# A nanobody against an Lrp/AsnC ligand-binding domain

Our target is an Lrp/AsnC ligand binding domain-containing protein: MESLEAYILVNTESGKLWKVAEEALKIPGVKMAHAVTGEYDVIAYAEFPSIQDLERIIRVFQLIEGVVRTHTSIAIPTRLSEEH

Our starting binder is this nanobody: EVQLVESGGGLVQAGGSLRLFCAASGFTFSDSDMAWLRQAPGKRREWVALIDSDGDALYAKSVKDRFTISRDNAKNTVSLQMNSLKPEDTAIYFCAKLPDDIFDDNVSWGQGTQVTVSS

This is the structural model for those sequences.
């Protein structure tokens, strides 16, 4: 069975990044969530069977207190080259 | 004007059940994703369940297998069946309408209904 993967990059209200990361881990399909430095405040990693499941996951992020905006990147599997 | 009115809250003993209702108006209900959230005293609002416009649901891990969200598009209602209630389920429960665009963060809220679970 194939499983799709995405990274959900989150901007939060000031002071909310740790709590947003904690809440993100409660969402089914979210496997990792970290408070990070840089342009984003939280990066989450999710596995899901369909784009419709991803949409529901993103919808739950919209309900987390302190989330300002999300940016989602669907992973394209890395292929290892066998050429030299 | 989006209106969401919750009902069905009350006092129940641990192990009991309640069914919450949310009457919706002012938008195209059948096209909208809907959710239940809750807020216990002194705690942050937390998501409980979501049901999309196709009727597929997602649940917070703490309520999975105990709560069931459902929708009735003919009556413009969303409901939450809560079984095997625990004292930690005590909270004000809010119905929410998510925006049609998944990149929009404008969520509409009801006023909430109190659920109290006694031990």
């Amino acid at each position: 069975m194939e499983s799709l993967e995405a990274y959900i990059l989150v901007n939060t209200e000031s002071g909310k990044l740790w709590k947003v990361a904690e809440e993100a881990l409660k969402i089914p399909g979210v496997k990792m969530a970290h408070a990070v430095t840089g342009e984003y405040d939280v990066i989450a990693y999710a596995e899901f069977p369909s784009i419709q499941d991803l949409e529901r996951i993103i919808r739950v992020f919209q309900l987390i207190e302190g989330v300002v905006r999300t940016h989602t990147s669907i992973a394209i599997p890395t292929r290892l080259s066998e050429e030299h | 004007e989006v209106q969401l009115v919750e009902s069905g809250g009350g006092l129940v003993q641990a192990g009991g059940s309640l069914r919450l209702f949310c009457a919706a108006s002012g938008f195209t209900f059948s096209d909208s994703d809907m959710a239940w959230l809750r807020q216990a005293p002194g705690k942050r609002r937390e998501w409980v369940a979501l049901i999309d416009s196709d009727g597929d649901a997602l649940y917070a891990k703490s309520v999975k297998d105990r709560f069931t969200i459902s929708r009735d598009n003919a009556k413009n209602t969303v409901s939450l069946q809560m079984n095997s209630l625990k004292p930690e389920d005590t909270a004000i429960y809010f119905c929410a309408k998510l925006p049609d665009d998944i990149f929009d963060d404008n969520v509409s809220w009801g006023q909430g209904t109190q659920v109290t679970v006694s031990s």

Let's look at the site, numbering each chain sequentially rather than by an antibody scheme. A target helix presents Arg56 and Arg59, which form salt bridges with binder aspartates. Its Val60 and Leu63 meet hydrophobic side chains, while its Gln62 hydrogen-bonds to the backbone of the binder's CDR3 loop.

Every structure and binding effect I describe is computed; none was measured in a laboratory. I compare each variant with the template, the best design so far, and edits carry forward only when I say so.

## CDR3 and the contacts around the target's arginines

We begin with F103H in CDR3, where phenylalanine grazes target Arg69. As I read the prediction, this is a gain for binding, and it becomes our template. Histidine holds no lasting target contact, so the contacts don't explain the benefit.

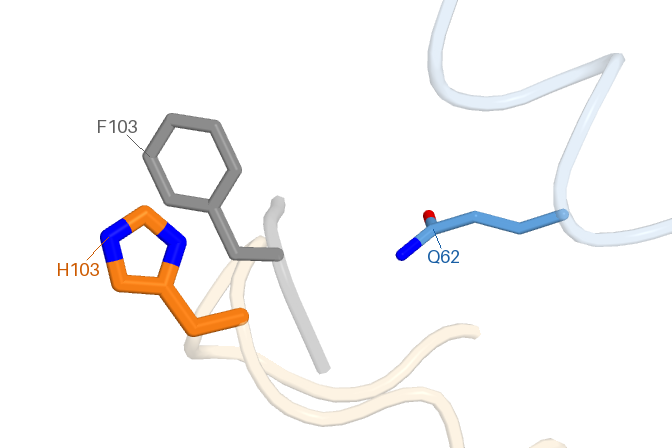
F103H near target Gln62, with the old side chain gray, the new one orange and the target blue. Only one of the repeated predictions is pictured each time, with dashes for its possible hydrogen bonds; the text goes by what most predictions agree on, which may be fewer bonds.

D54G removes a CDR2 aspartate that has no stable target partner. Following this edit, predicted binding is essentially unaltered. Glycine finds no partner either, so the side chain seems dispensable.

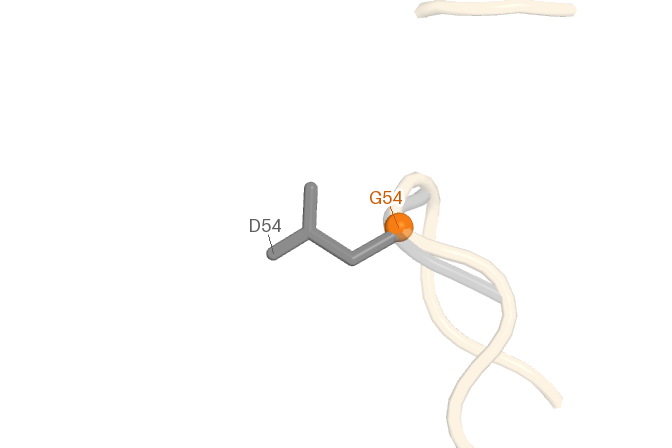
D54G, with no target residue close enough to draw.

D33G makes the same substitution in CDR1, where aspartate lies against target Arg59 in a salt bridge. Swapping in glycine is expected to leave a weaker binder. Residue 33 loses contact, and although binder Asp100 gains a backbone hydrogen bond to that arginine, it apparently cannot replace the charge pair.

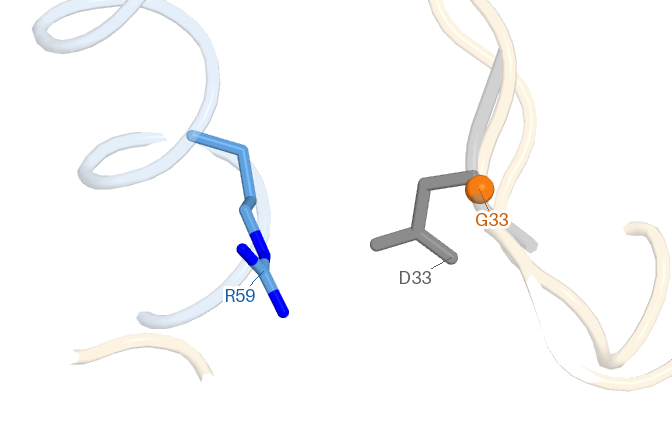
D33G beside target Arg59.

P99D changes a CDR3 proline whose backbone hydrogen-bonds to target Arg59. The model suggests this leaves affinity lower than before. The bond survives, so perhaps what the loop misses is proline's rigidity.

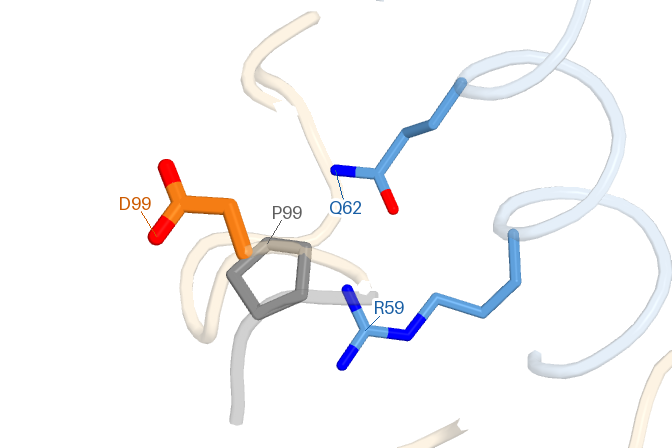
P99D with target Arg59 and Gln62.

Now take L58F/I102L. Binder Leu58 rests on target Pro28, Arg56 and Ile57; binder Ile102 touches target Ile58 and bonds through its backbone to Gln62. Together, these edits weaken predicted binding. Phenylalanine adds target Ile27 and Val60, and leucine adds Glu55 and Arg59, but binder Trp47 and Leu50 lose contacts. Crowding is plausible, though this variant cannot separate the edits.

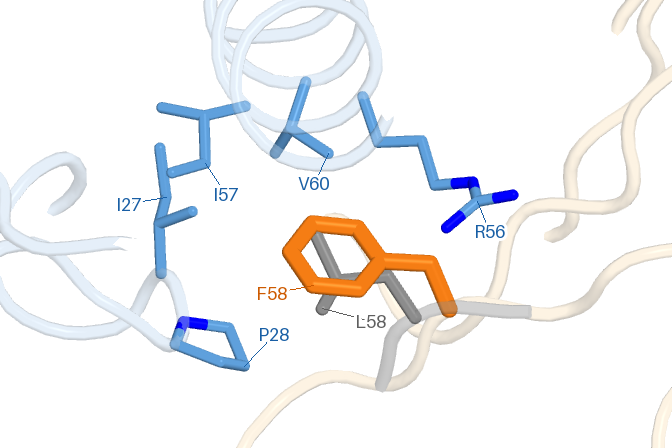
L58F among target Ile27, Pro28, Arg56, Ile57 and Val60.

D104F replaces a CDR3 aspartate whose backbone hydrogen-bonds to target Gln62. What this produces, in the model, is much weaker binding. Phenylalanine merely brushes target Gln62 and Arg69, and a backbone bond to Gln62 appears at binder Asp101 instead. I suspect aspartate helps set the loop's shape.

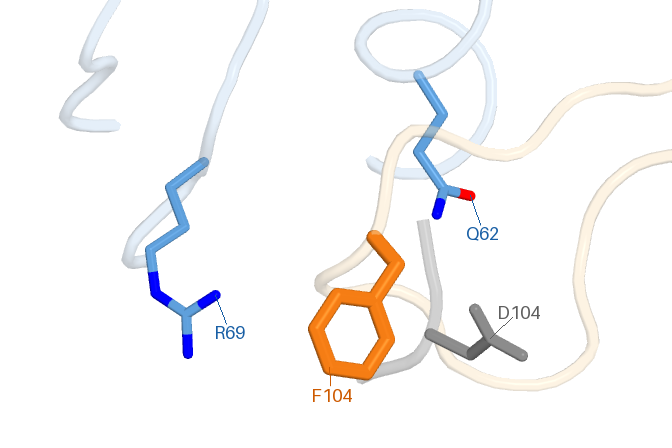
D104F beside target Gln62 and Arg69.

D52W changes a CDR2 aspartate salt-bridged to target Arg56. The way I see the calculation, it is a loss for binding. Tryptophan lies against the arginine, and binder Asp54 picks up a salt bridge to it, but the charge seems better placed at position 52.

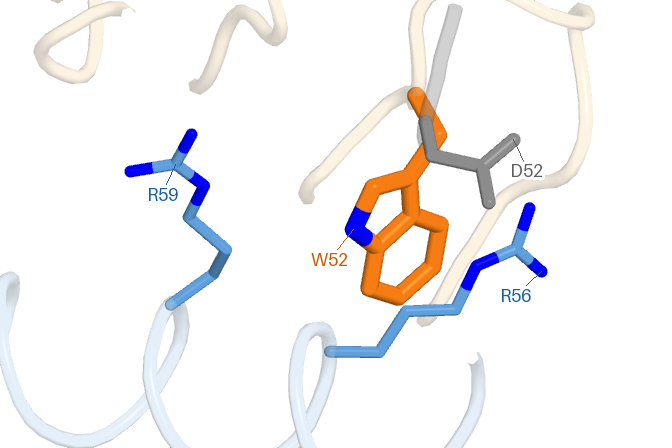
D52W with target Arg56 and Arg59.

## CDR3 along target Gln62 and Leu63

D100E/D105L alters aspartates that skim target Arg59 and Val68, respectively. After these edits, computed binding is about the same. Glu100 makes a backbone hydrogen bond to target Arg59, and Leu105 settles against target Gln62, Val67 and Val68. The contacts don't reveal why this brings no net benefit.

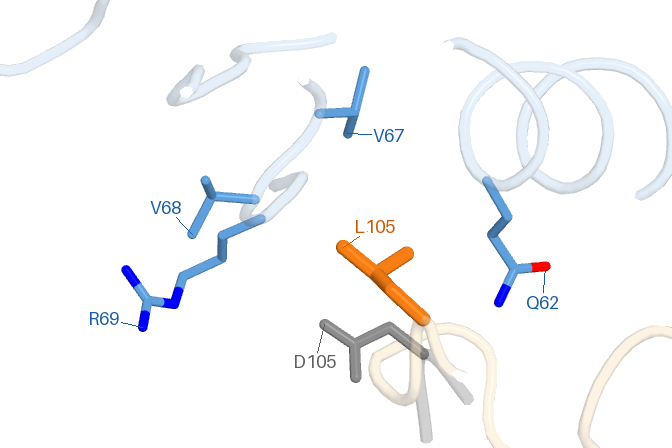
D105L with target Gln62, Val67, Val68 and Arg69.

A96I enlarges an alanine at the base of CDR3, just within reach of target Leu63. Putting in isoleucine is predicted to leave a far weaker binder. Contact with Leu63 stays marginal, while binder Glu46 and Trp47 lose target Lys26 and Ile27, respectively. The branched bulk may disturb how the framework sits.

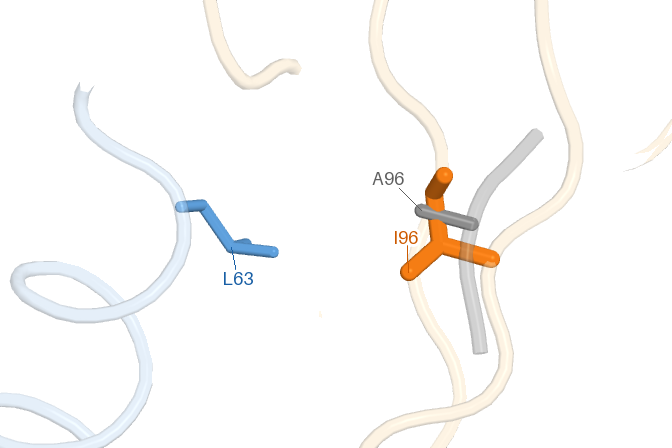
A96I near target Leu63.

V107L lengthens a valine resting on target Leu63. The calculation puts affinity lower than before. Leucine keeps that contact, but binder Leu50 and Leu58 lose target Val60 and Ile57, so the longer side chain may nudge the binder out of position.

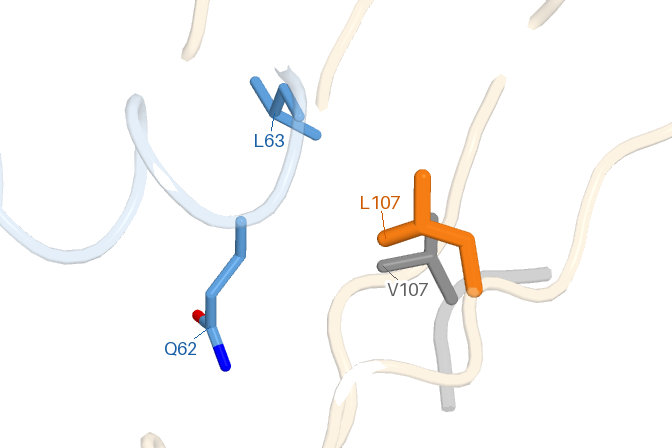
V107L beside target Gln62 and Leu63.

I102Y revisits the isoleucine that touches target Ile58 and bonds through its backbone to Gln62. This edit leaves modelled binding roughly as is. Tyrosine keeps both interactions and also reaches target Glu55 and Arg59. The backbone bond may matter more here than side-chain size.

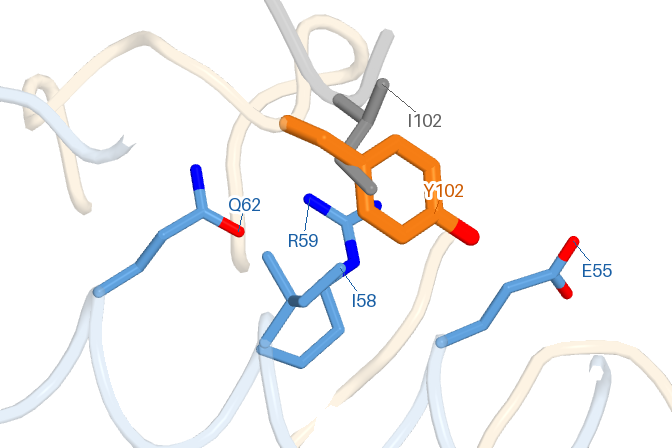
I102Y with target Glu55, Ile58, Arg59 and Gln62.

## CDR2 and CDR3 across the target's helix and strand

In D56G/L98F, the old aspartate pairs with target Arg56, and the old leucine lies on target Arg59 and Leu63. What the pair produces is essentially unaltered predicted binding. Glycine gives up the salt bridge, while phenylalanine adds target Gln62. A loss and a gain may be cancelling.

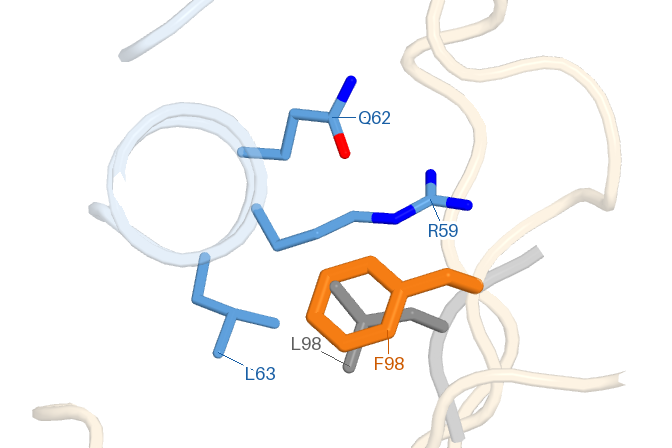
L98F against target Arg59, Gln62 and Leu63.

D52Q/D105F replaces one aspartate bridging to target Arg56 and another grazing target Val68. I read this prediction as a loss for binding. Gln52 hydrogen-bonds to the arginine, and Phe105 spreads over target Gln62 and Val67 through Thr70. Given D52W, I suspect the missing charge at position 52.

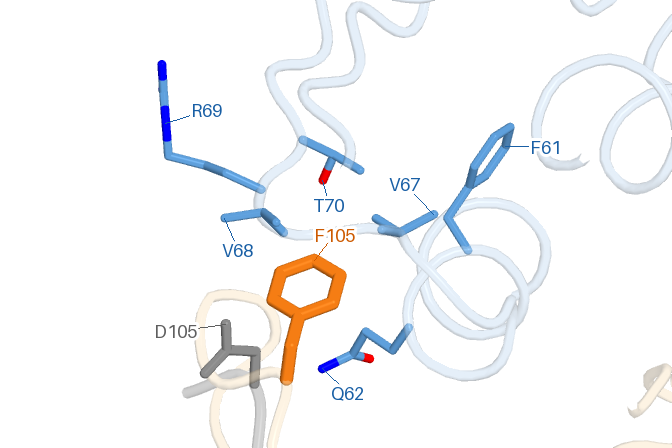
D105F with target Phe61, Gln62 and Val67 through Thr70.

L50V shortens a CDR2 leucine nestled against target Arg56, Arg59 and Val60. Following this edit, predicted binding is sharply reduced. Valine only skims target Arg59, Val60 and Leu63, and framework contacts fall away too. Leucine probably has the reach and shape to fill this space.

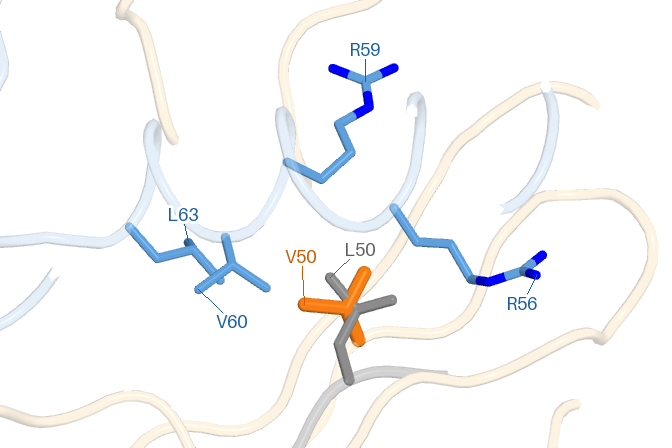
L50V facing target Arg56, Arg59, Val60 and Leu63.

A57T/L98F changes a CDR2 alanine with no regular target contact, plus the leucine on target Arg59 and Leu63. Swapping in both is predicted to give a stronger binder, our new template. Thr57 brushes target Arg56, Phe98 adds target Gln62, and binder Asp105 now hydrogen-bonds to that glutamine. Broader aromatic packing may help, but neither edit is tested alone.

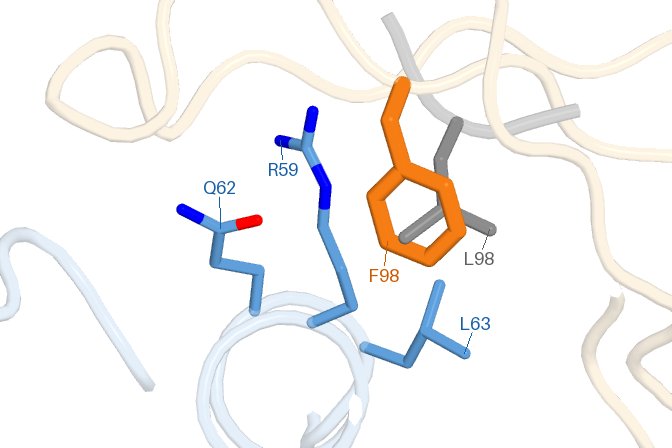
L98F beside target Arg59, Gln62 and Leu63.

Now consider D105F by itself. In this template, the aspartate hydrogen-bonds to target Gln62 and Thr70 and leans on Arg69. The model suggests the edit leaves affinity higher than before, so it joins the template. The ring covers target Gln62 and Val67 through Thr70, probably burying enough surface to outweigh the lost hydrogen bonds. That points further toward D52Q as the earlier liability, although the template differed.

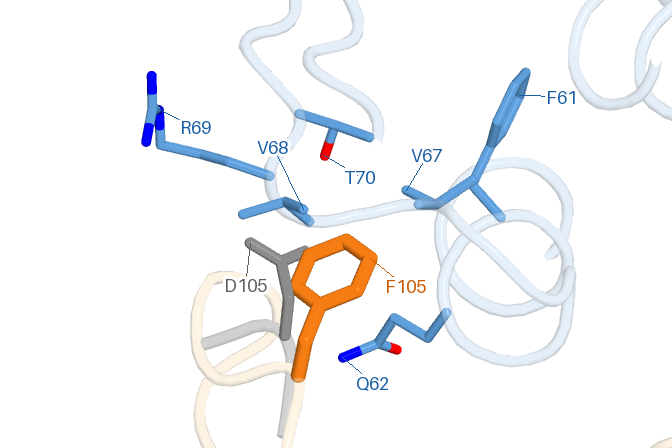
D105F alongside target Phe61, Gln62 and Val67 through Thr70.

I102L changes the isoleucine that now touches target Ile58 and Arg59, its backbone still bonded to Gln62. This edit leaves computed binding about where it was. Leucine retains those contacts and adds target Glu55. The position seems tolerant, making L58F the likelier cause of the L58F/I102L setback.

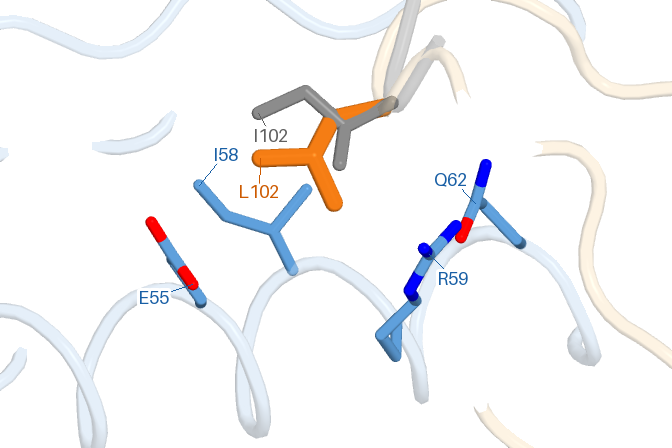
I102L with target Glu55, Ile58, Arg59 and Gln62.

L50W/D56E alters two partners of target Arg56, a packed leucine and a salt-bridged aspartate. What this produces is far weaker predicted binding. The binder cannot be placed reliably, so I can't describe new contacts. Tryptophan may be too bulky, though glutamate's extra length could contribute.

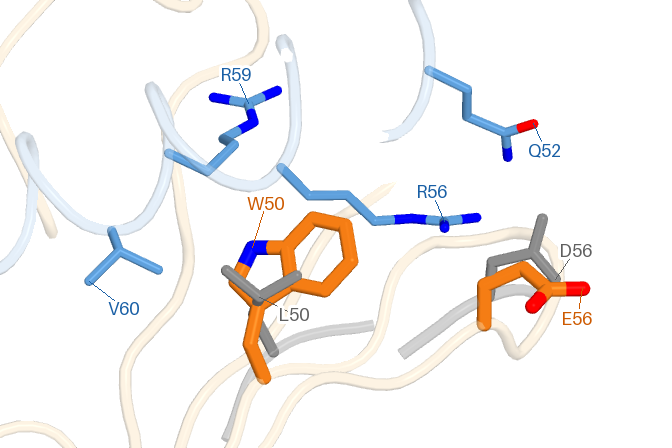
L50W/D56E with target Gln52, Arg56, Arg59 and Val60.

F98A/F105L replaces the ring on target Arg59, Gln62 and Leu63, and the ring spanning target Gln62 and Val67 through Thr70. As I read the model, this is a loss for binding. Ala98 hardly reaches the helix, and Leu105 keeps only target Gln62 and Val68. Reduced packing is the likely cause, though I can't apportion it.

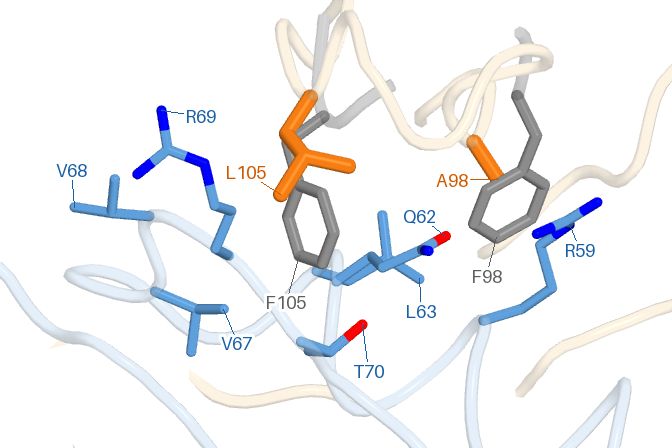
F98A/F105L with target Arg59, Gln62, Leu63 and Val67 through Thr70.

## The whole interface

The best design overall carries A57T/L98F/F103H/D105F: EVQLVESGGGLVQAGGSLRLFCAASGFTFSDSDMAWLRQAPGKRREWVALIDSDGDTLYAKSVKDRFTISRDNAKNTVSLQMNSLKPEDTAIYFCAKFPDDIHDFNVSWGQGTQVTVSS

It is predicted to bind far better than the start, with moderate confidence in the modelled interface.

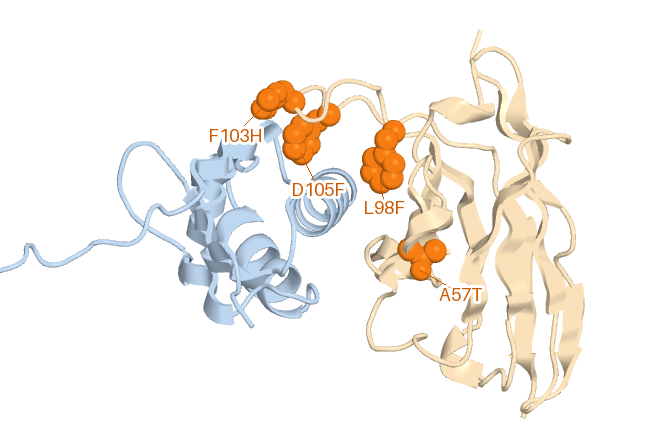
The final complex, with the target pale blue, the binder pale orange and side chains that differ from the start as orange spheres.

So what does this target want? The predictions favor negative charge facing its Arg59 and Arg56, especially from binder Asp33 and Asp52. They favor a closely fitted hydrophobic surface along its helix, built from binder Leu37, Trp47, Leu50, Leu58 and Val107. In CDR3, the preferred combination has phenylalanine at 98 against the helix and at 105 against the neighboring strand. Binder Pro99 and Asp104 supply backbone hydrogen bonds, His103 is favored for unclear reasons, and position 102 accepts other large side chains.

The predictions argue against removing the charge at binder position 33 or 52, shortening Leu50, enlarging Ala96 or Val107, or disturbing Pro99 and Asp104. Extra packing seems to pay only where the salt bridges and the existing fit survive.